The target is the ribonuclease VapC from Hyphomicrobiales.

Target sequence: MIILDTNVLSEIMRPAADRSTVVYGWLRSQDPANLMTTSISVAEIAVGVHKMPIGRRRRDLEDGARRLFTTLFVDRILPFDVLAAEHFGPLLAERRQKGRHFHTFDFQILAIAASRRYAIATRNMGDFDDVGVKLINPWNHPAP

Starting nanobody, numbered sequentially along the chain: EVQLVESGGGLVQAGGSLRLSCVASGIKLEDHPNAWYRQPPGNERDWVATIFDFFIWDADSVKGRFTVSRDNAKNTLYLQMNSLEPEDTATYYCWDGGHKIWGQGTLVTVSS

In silico complex, binder last:
Amino acid sequence: MIILDTNVLSEIMRPAADRSTVVYGWLRSQDPANLMTTSISVAEIAVGVHKMPIGRRRRDLEDGARRLFTTLFVDRILPFDVLAAEHFGPLLAERRQKGRHFHTFDFQILAIAASRRYAIATRNMGDFDDVGVKLINPWNHPAP
Amino acid sequence: EVQLVESGGGLVQAGGSLRLSCVASGIKLEDHPNAWYRQPPGNERDWVATIFDFFIWDADSVKGRFTVSRDNAKNTLYLQMNSLEPEDTATYYCWDGGHKIWGQGTLVTVSS
């Protein structure tokens, strides 16, 4: 089971002309039943959409996100639940002890992944490393 | 009652082609992701291909040889299998992601 970070989801929702061929190729080779996302990524995408000016591009992105979450990812959007919350504190404390910066949303996603023993697919490997969660960078995945 | 019924399996020589069909009743396939899986003799069930909307996902082992498609008017999922290899020998199952149900399977045997 692989949790897609927000930057991977954003790549899926980009127009075809703007997509990374390496990321899309990696994504297409995965069984989509094994792909997860999180309520954190849903929130991040909603924030990004609502920062855009009202218009066709915003409507298209909003519609694409809704379709993605209500069909492909139905029952595959993991919550930041109590078990994930219990992992959050120790993970954050360990990161701070190592003198490394963090972003709250990233560590919430990391806590969800740790609580489920799932991997994370992300562009931002450095934001999640050092914590015993398997990381996959689709941008660096070998092309066929 | 919700049901998926696969057909089109059989014996074929290596290099040959088959087309599998999966007819759905009691649901609309177009509303959810639909997939083919296969179980080789004595092995676990492996993912083959998924179709949702106009997006297609396919396993590297079948890429370029197998094509998943759907006819929404006939409520039928297809798998076109070309350049068949003995390693493609398996029971092929249709799956609907909305109701999370399986068909009964159709056996494909590829002889050398």

All structures and outcomes here are computed, and none has been confirmed by experiment.

## Design 1: G98V

Gly98, in the binder's CDR3, makes no stable contact with the target. The predicted change in binding for G98V is an increase. Val98 packs against target Thr71, while binder Phe52 and Asp53 lose their packing on target Thr71 and Arg67. The branched side chain probably supplies nonpolar surface that glycine lacks. This design becomes the parent.

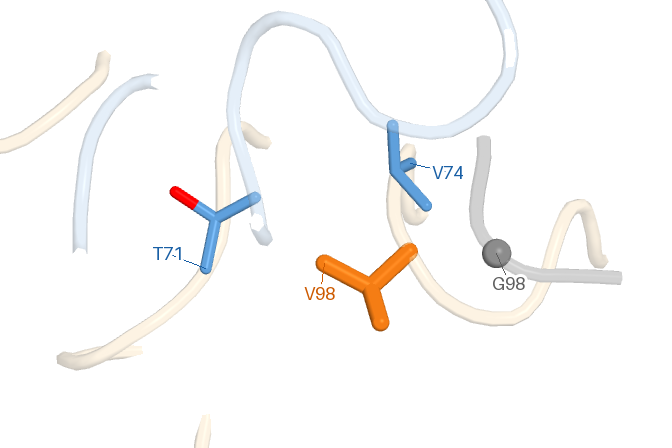
G98V beside target Thr71 and Val74, with the old side chain gray, the new one orange and target residues blue. Each close-up shows one of several predicted models, with close polar atoms joined by dashes; the text goes by what most predictions agree on, which may be fewer bonds.

## Design 2: P33W+V98I

Binder Pro33, in CDR1, rests on target Thr71 and Leu72, and Val98 on Thr71. In the model, P33W+V98I appears to impair binding severely, so the parent stays. Trp33 reaches target Pro32, Ala33, Leu72 and Arg76, Ile98 keeps the Thr71 contact, and binder Asp60 loses its hydrogen bond to target Ser29. The bulky indole may shift the binder, though neither substitution is tested alone.

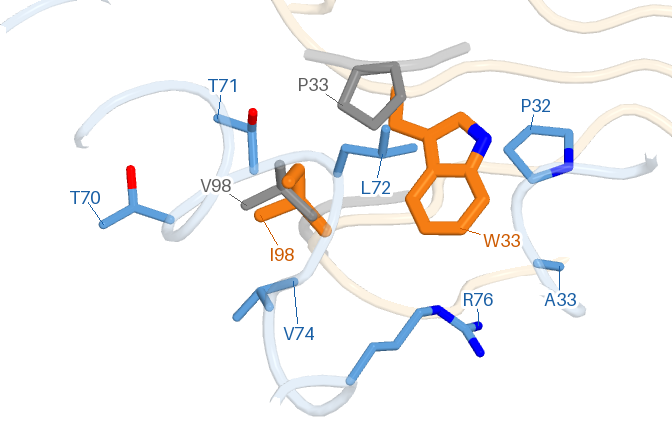
P33W+V98I with target Pro32, Ala33, Thr71, Leu72 and Arg76.

## Design 3: I56L+V98T

Binder Ile56, in CDR2, only grazes target Tyr24 and Arg28, while Val98 packs on target Thr71. In the I56L+V98T variant, the binder's predicted hold is much weaker, and both substitutions are dropped. Leu56 makes a backbone hydrogen bond to Arg28, Thr98 merely brushes target Thr71 and Val74, and binder Asp60's bond to target Ser29 is lost. Trading a valine methyl for a hydroxyl may loosen the packing, but Leu56 could also be responsible.

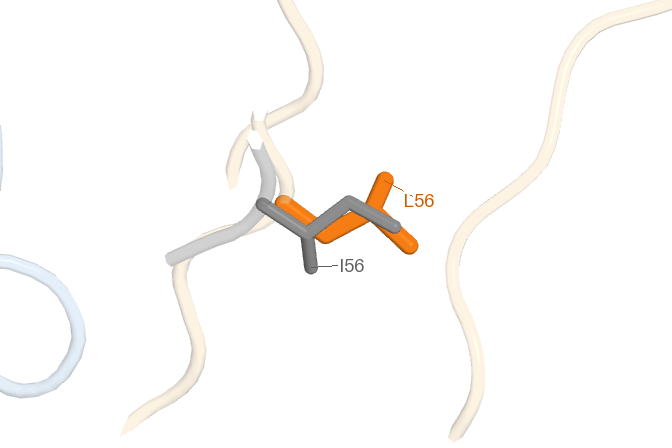
I56L, with no target residue near enough to be drawn.

## Design 4: P33T+W57M

Binder Pro33 lies against target Thr71 and Leu72. Trp57, in CDR2, packs on target Arg28 and Pro32 and hydrogen-bonds to the backbone of Leu27. The computed verdict on P33T+W57M is strongly detrimental, and the parent is kept. The model cannot place the binder reliably, so the new contacts are unknown. Losing either proline's rigidity or the aromatic face at 57 could account for this.

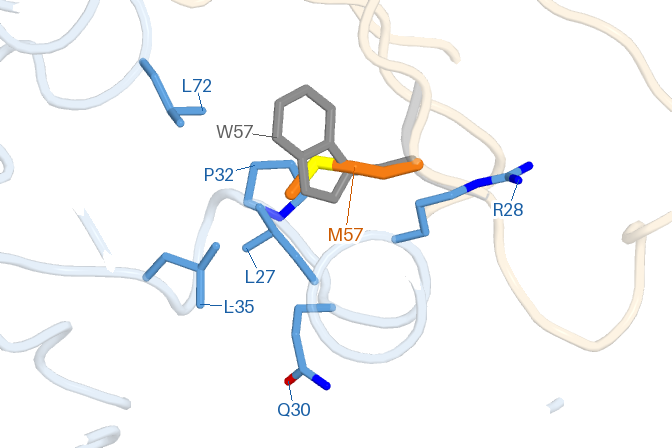
W57M with target Leu27, Arg28, Pro32 and Leu72.

## Design 5: D53Y

Binder Asp53, in CDR2, forms a salt bridge with target Arg67. D53Y greatly weakens predicted affinity and is discarded. Again the model settles on no dependable binding position. Tyrosine removes the charge that pairs with the arginine and adds a large ring, and either change may matter.

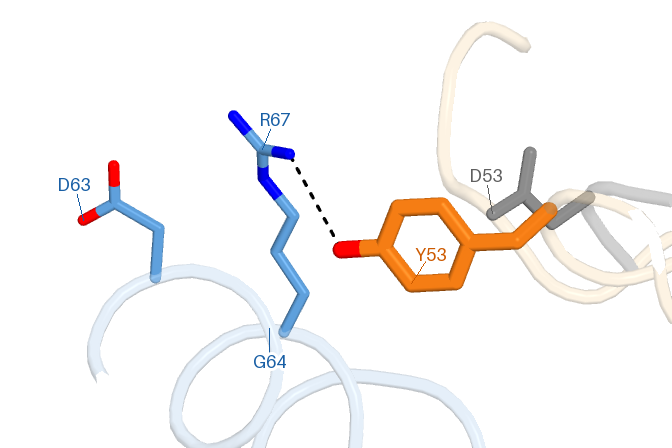
D53Y with target Asp63, Gly64 and Arg67.

## Design 6: F55L

Binder Phe55, in CDR2, packs against target Ile12, Arg19 and Tyr24. Predicted binding for F55L is about the same, so the parent stays. Leu55 retains only the Tyr24 contact, which suggests that the ring's wider reach adds little.

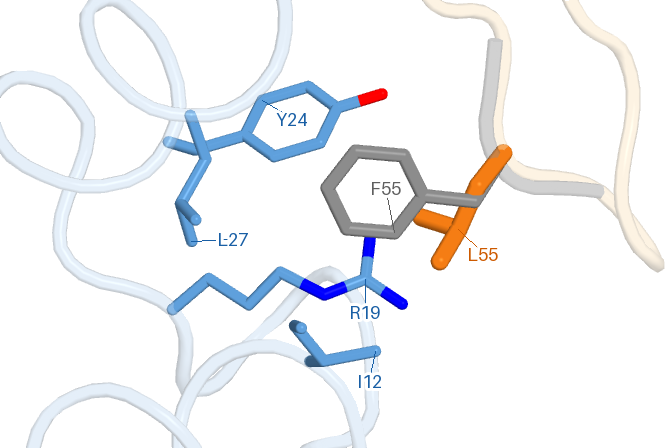
F55L with target Ile12, Arg19, Tyr24 and Leu27.

## Design 7: F55S

Serine now replaces the binder's Phe55 ring, which lies on target Ile12, Arg19 and Tyr24. F55S appears to have little effect on modelled binding and is not carried forward. Ser55 hydrogen-bonds to Tyr24, and binder Asp58 loses its salt bridge to target Arg28. With both leucine and serine tolerated, position 55 seems not to need a large hydrophobic group.

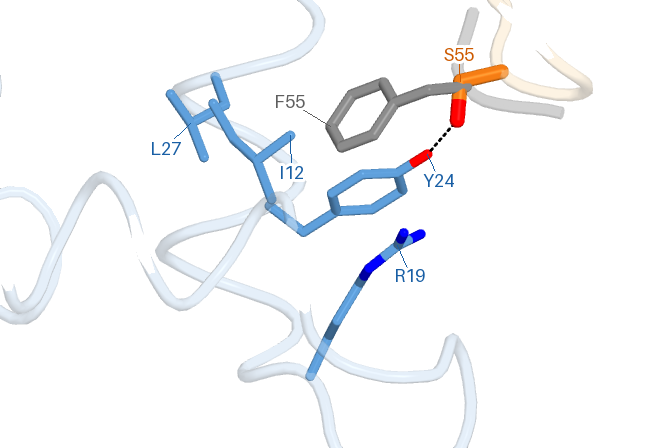
F55S with target Ile12, Arg19, Tyr24 and Leu27.

## Design 8: F55Y+G97S

Binder Phe55 contacts target Ile12, Arg19 and Tyr24, and Gly97, in CDR3, lightly touches target Val74. With F55Y+G97S, the binder's computed hold is weaker, and the parent remains. Tyr55 packs on and hydrogen-bonds to Arg19, Ser97 has no lasting contact, and binder Asp60's bond to target Ser29 disappears. The tolerance seen at 55 casts suspicion on losing the flexible glycine, but tyrosine is untested alone and may also be at fault.

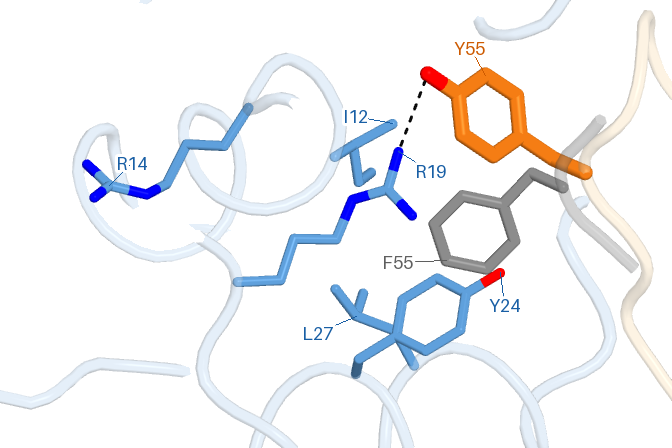
F55Y with target Ile12, Arg19, Tyr24 and Leu27.

## Design 9: D58T

Binder Asp58, in CDR2, holds target Arg28 through a salt bridge and a backbone-to-backbone hydrogen bond. D58T is predicted to be detrimental and is set aside. Thr58 keeps only the backbone bond. Binder Asp60 lets go of target Ser29, and binder Lys63 no longer sits near the like-charged Arg28. The lost negative charge is a plausible cause, though design 7 loses the same salt bridge without evident cost.

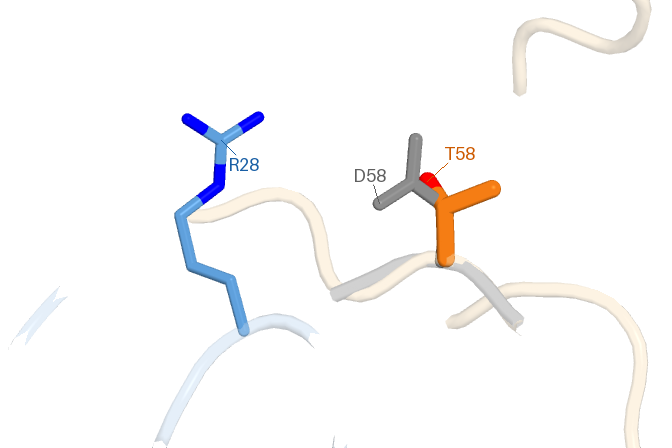
D58T with target Arg28.

## Design 10: F52L

Binder Phe52, in CDR2, packs on target Leu72. F52L sharply lowers expected affinity, leaving the parent in place. Leu52 makes only glancing contact with target Thr71 and Leu72, and binder Asp60's bond to target Ser29 is lost. Leucine is hydrophobic but probably lacks the reach and flat face to cover this part of the helix.

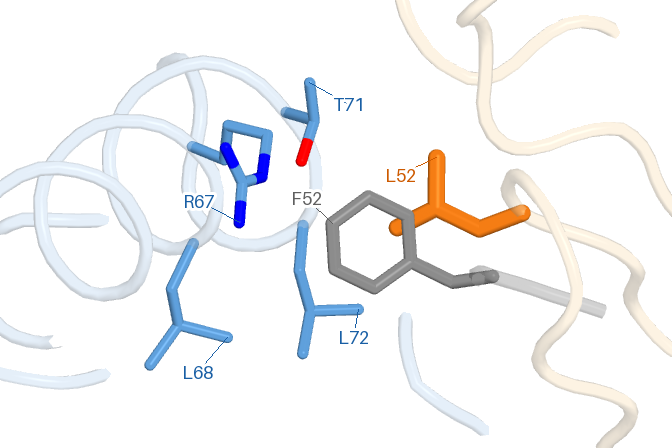
F52L with target Arg67, Leu68, Thr71 and Leu72.

## Design 11: E30R+W57F

Binder Glu30, in CDR1, has no consistent target contact. Trp57 packs on target Arg28 and Pro32 and hydrogen-bonds to the Leu27 backbone. For E30R+W57F, the model predicts an increase in binding. Arg30 also stays clear of the target. Phe57 gives up the hydrogen bond but packs on Leu27, Arg28 and Pro32, and binder Asp58 gains packing on Arg28. The smaller ring may seat more closely, although an indirect effect of Arg30 cannot be excluded. This design is the new parent.

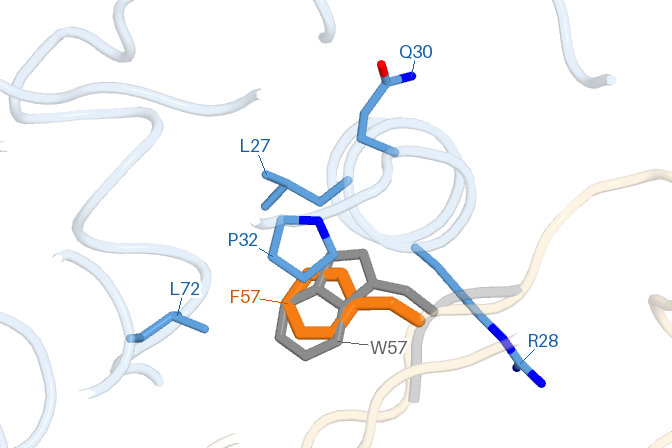
W57F with target Leu27, Arg28, Pro32 and Leu72.

## Design 12: F52Y+F54D

In this parent, binder Phe52 packs on target Arg67, Leu68 and Leu72, while Phe54, also in CDR2, has no regular partner. F52Y+F54D appears to improve predicted binding. Tyr52 still packs on both leucines and adds a hydrogen bond to the Leu68 backbone, and Asp54 forms a salt bridge with target Arg19. Either new polar contact could explain the gain. Both substitutions enter the parent.

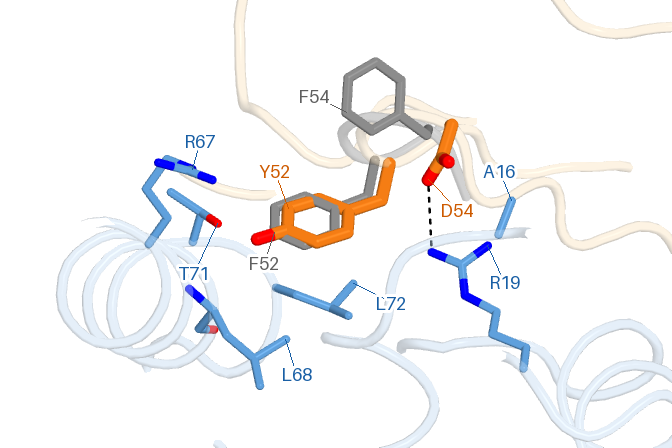
F52Y+F54D with target Arg19, Arg67, Leu68 and Leu72.

## Design 13: V98A

Binder Val98 sits against target Thr71. In the V98A variant, the modelled hold on the target is weaker, so valine stays. Ala98 scarcely reaches Thr71, and binder Tyr37 loses its hydrogen bond to target Asp31. Like glycine, alanine seems too small to fill this spot.

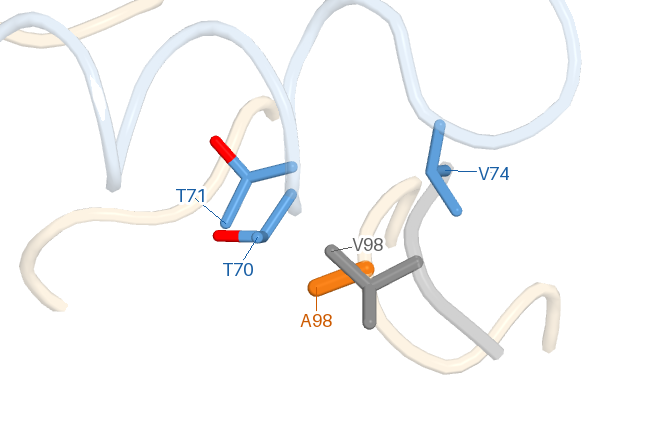
V98A with target Thr70, Thr71 and Val74.

## Design 14: F57L

Binder Phe57 covers target Leu27, Arg28 and Pro32. F57L is computed to be highly detrimental and is not kept. Leu57 retains Arg28 and Pro32, but both it and binder Phe55 lose Leu27. Binder Tyr52's hydrogen bond moves from target Leu68 to Thr71, and binder Asp31 leaves target Arg67. New hydrogen bonds to target Tyr24 and Val74 do not compensate. An aromatic ring at 57 probably keeps CDR2 seated, which also fits the methionine result in design 4.

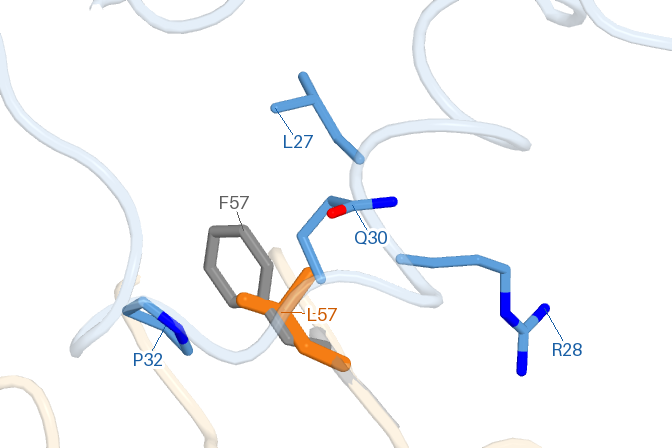
F57L with target Leu27, Arg28, Gln30 and Pro32.

## Design 15: D31W

Binder Asp31, in CDR1, packs against target Arg67. D31W leaves predicted affinity roughly as is, and the parent stands. Trp31 also packs on Arg67 and adds a backbone hydrogen bond to target Thr71. The contacts do not explain why this brings no gain.

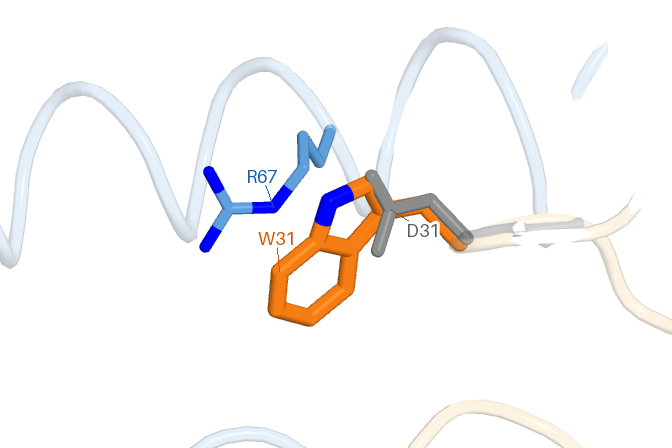
D31W with target Arg67.

## Final design

The best overall is design 12, which carries E30R+F52Y+F54D+W57F+G98V. It has a confidently modelled interface and is predicted to bind far better than the start.

Final sequence: EVQLVESGGGLVQAGGSLRLSCVASGIKLRDHPNAWYRQPPGNERDWVATIYDDFIFDADSVKGRFTVSRDNAKNTLYLQMNSLEPEDTATYYCWDGVHKIWGQGTLVTVSS

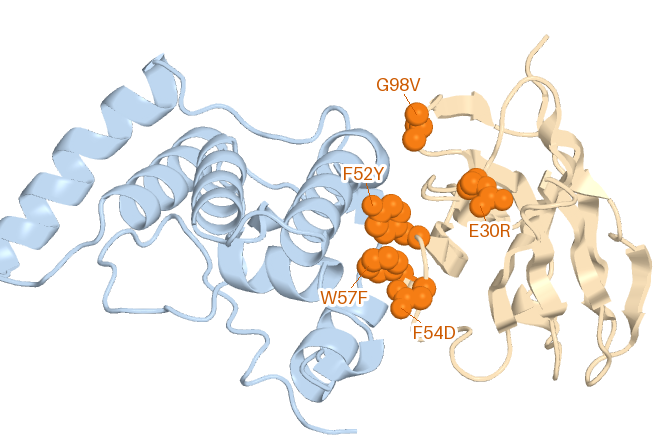
The final complex, with the target pale blue, the binder pale orange and the substituted side chains as orange spheres.

## What the target wants

The predictions favor aromatic rings at two CDR2 positions: 52, against target Leu68 and Leu72, and 57, against target Leu27, Arg28 and Pro32. Leucine is very costly at both. The best design uses Tyr52 and Phe57, though each arrives with a second substitution. At binder position 98, valine suits target Thr71 better than glycine or alanine.

The models also favor aspartates facing the target's arginines. Replacing binder Asp53 (near Arg67) or Asp58 (at Arg28) is unfavorable, and Asp54 pairs with Arg19. Binder framework residues Tyr37, Trp47 and Asp60 contact the target's Ser29 to Pro32 stretch, and binder Lys100 pairs with target Asp75, but none of these is varied.

Binder Pro33, Ile56 and Gly97 are safest left alone, although each is changed only within a losing pair. Position 55 accepts leucine or serine and position 31 accepts tryptophan, with no predicted gain.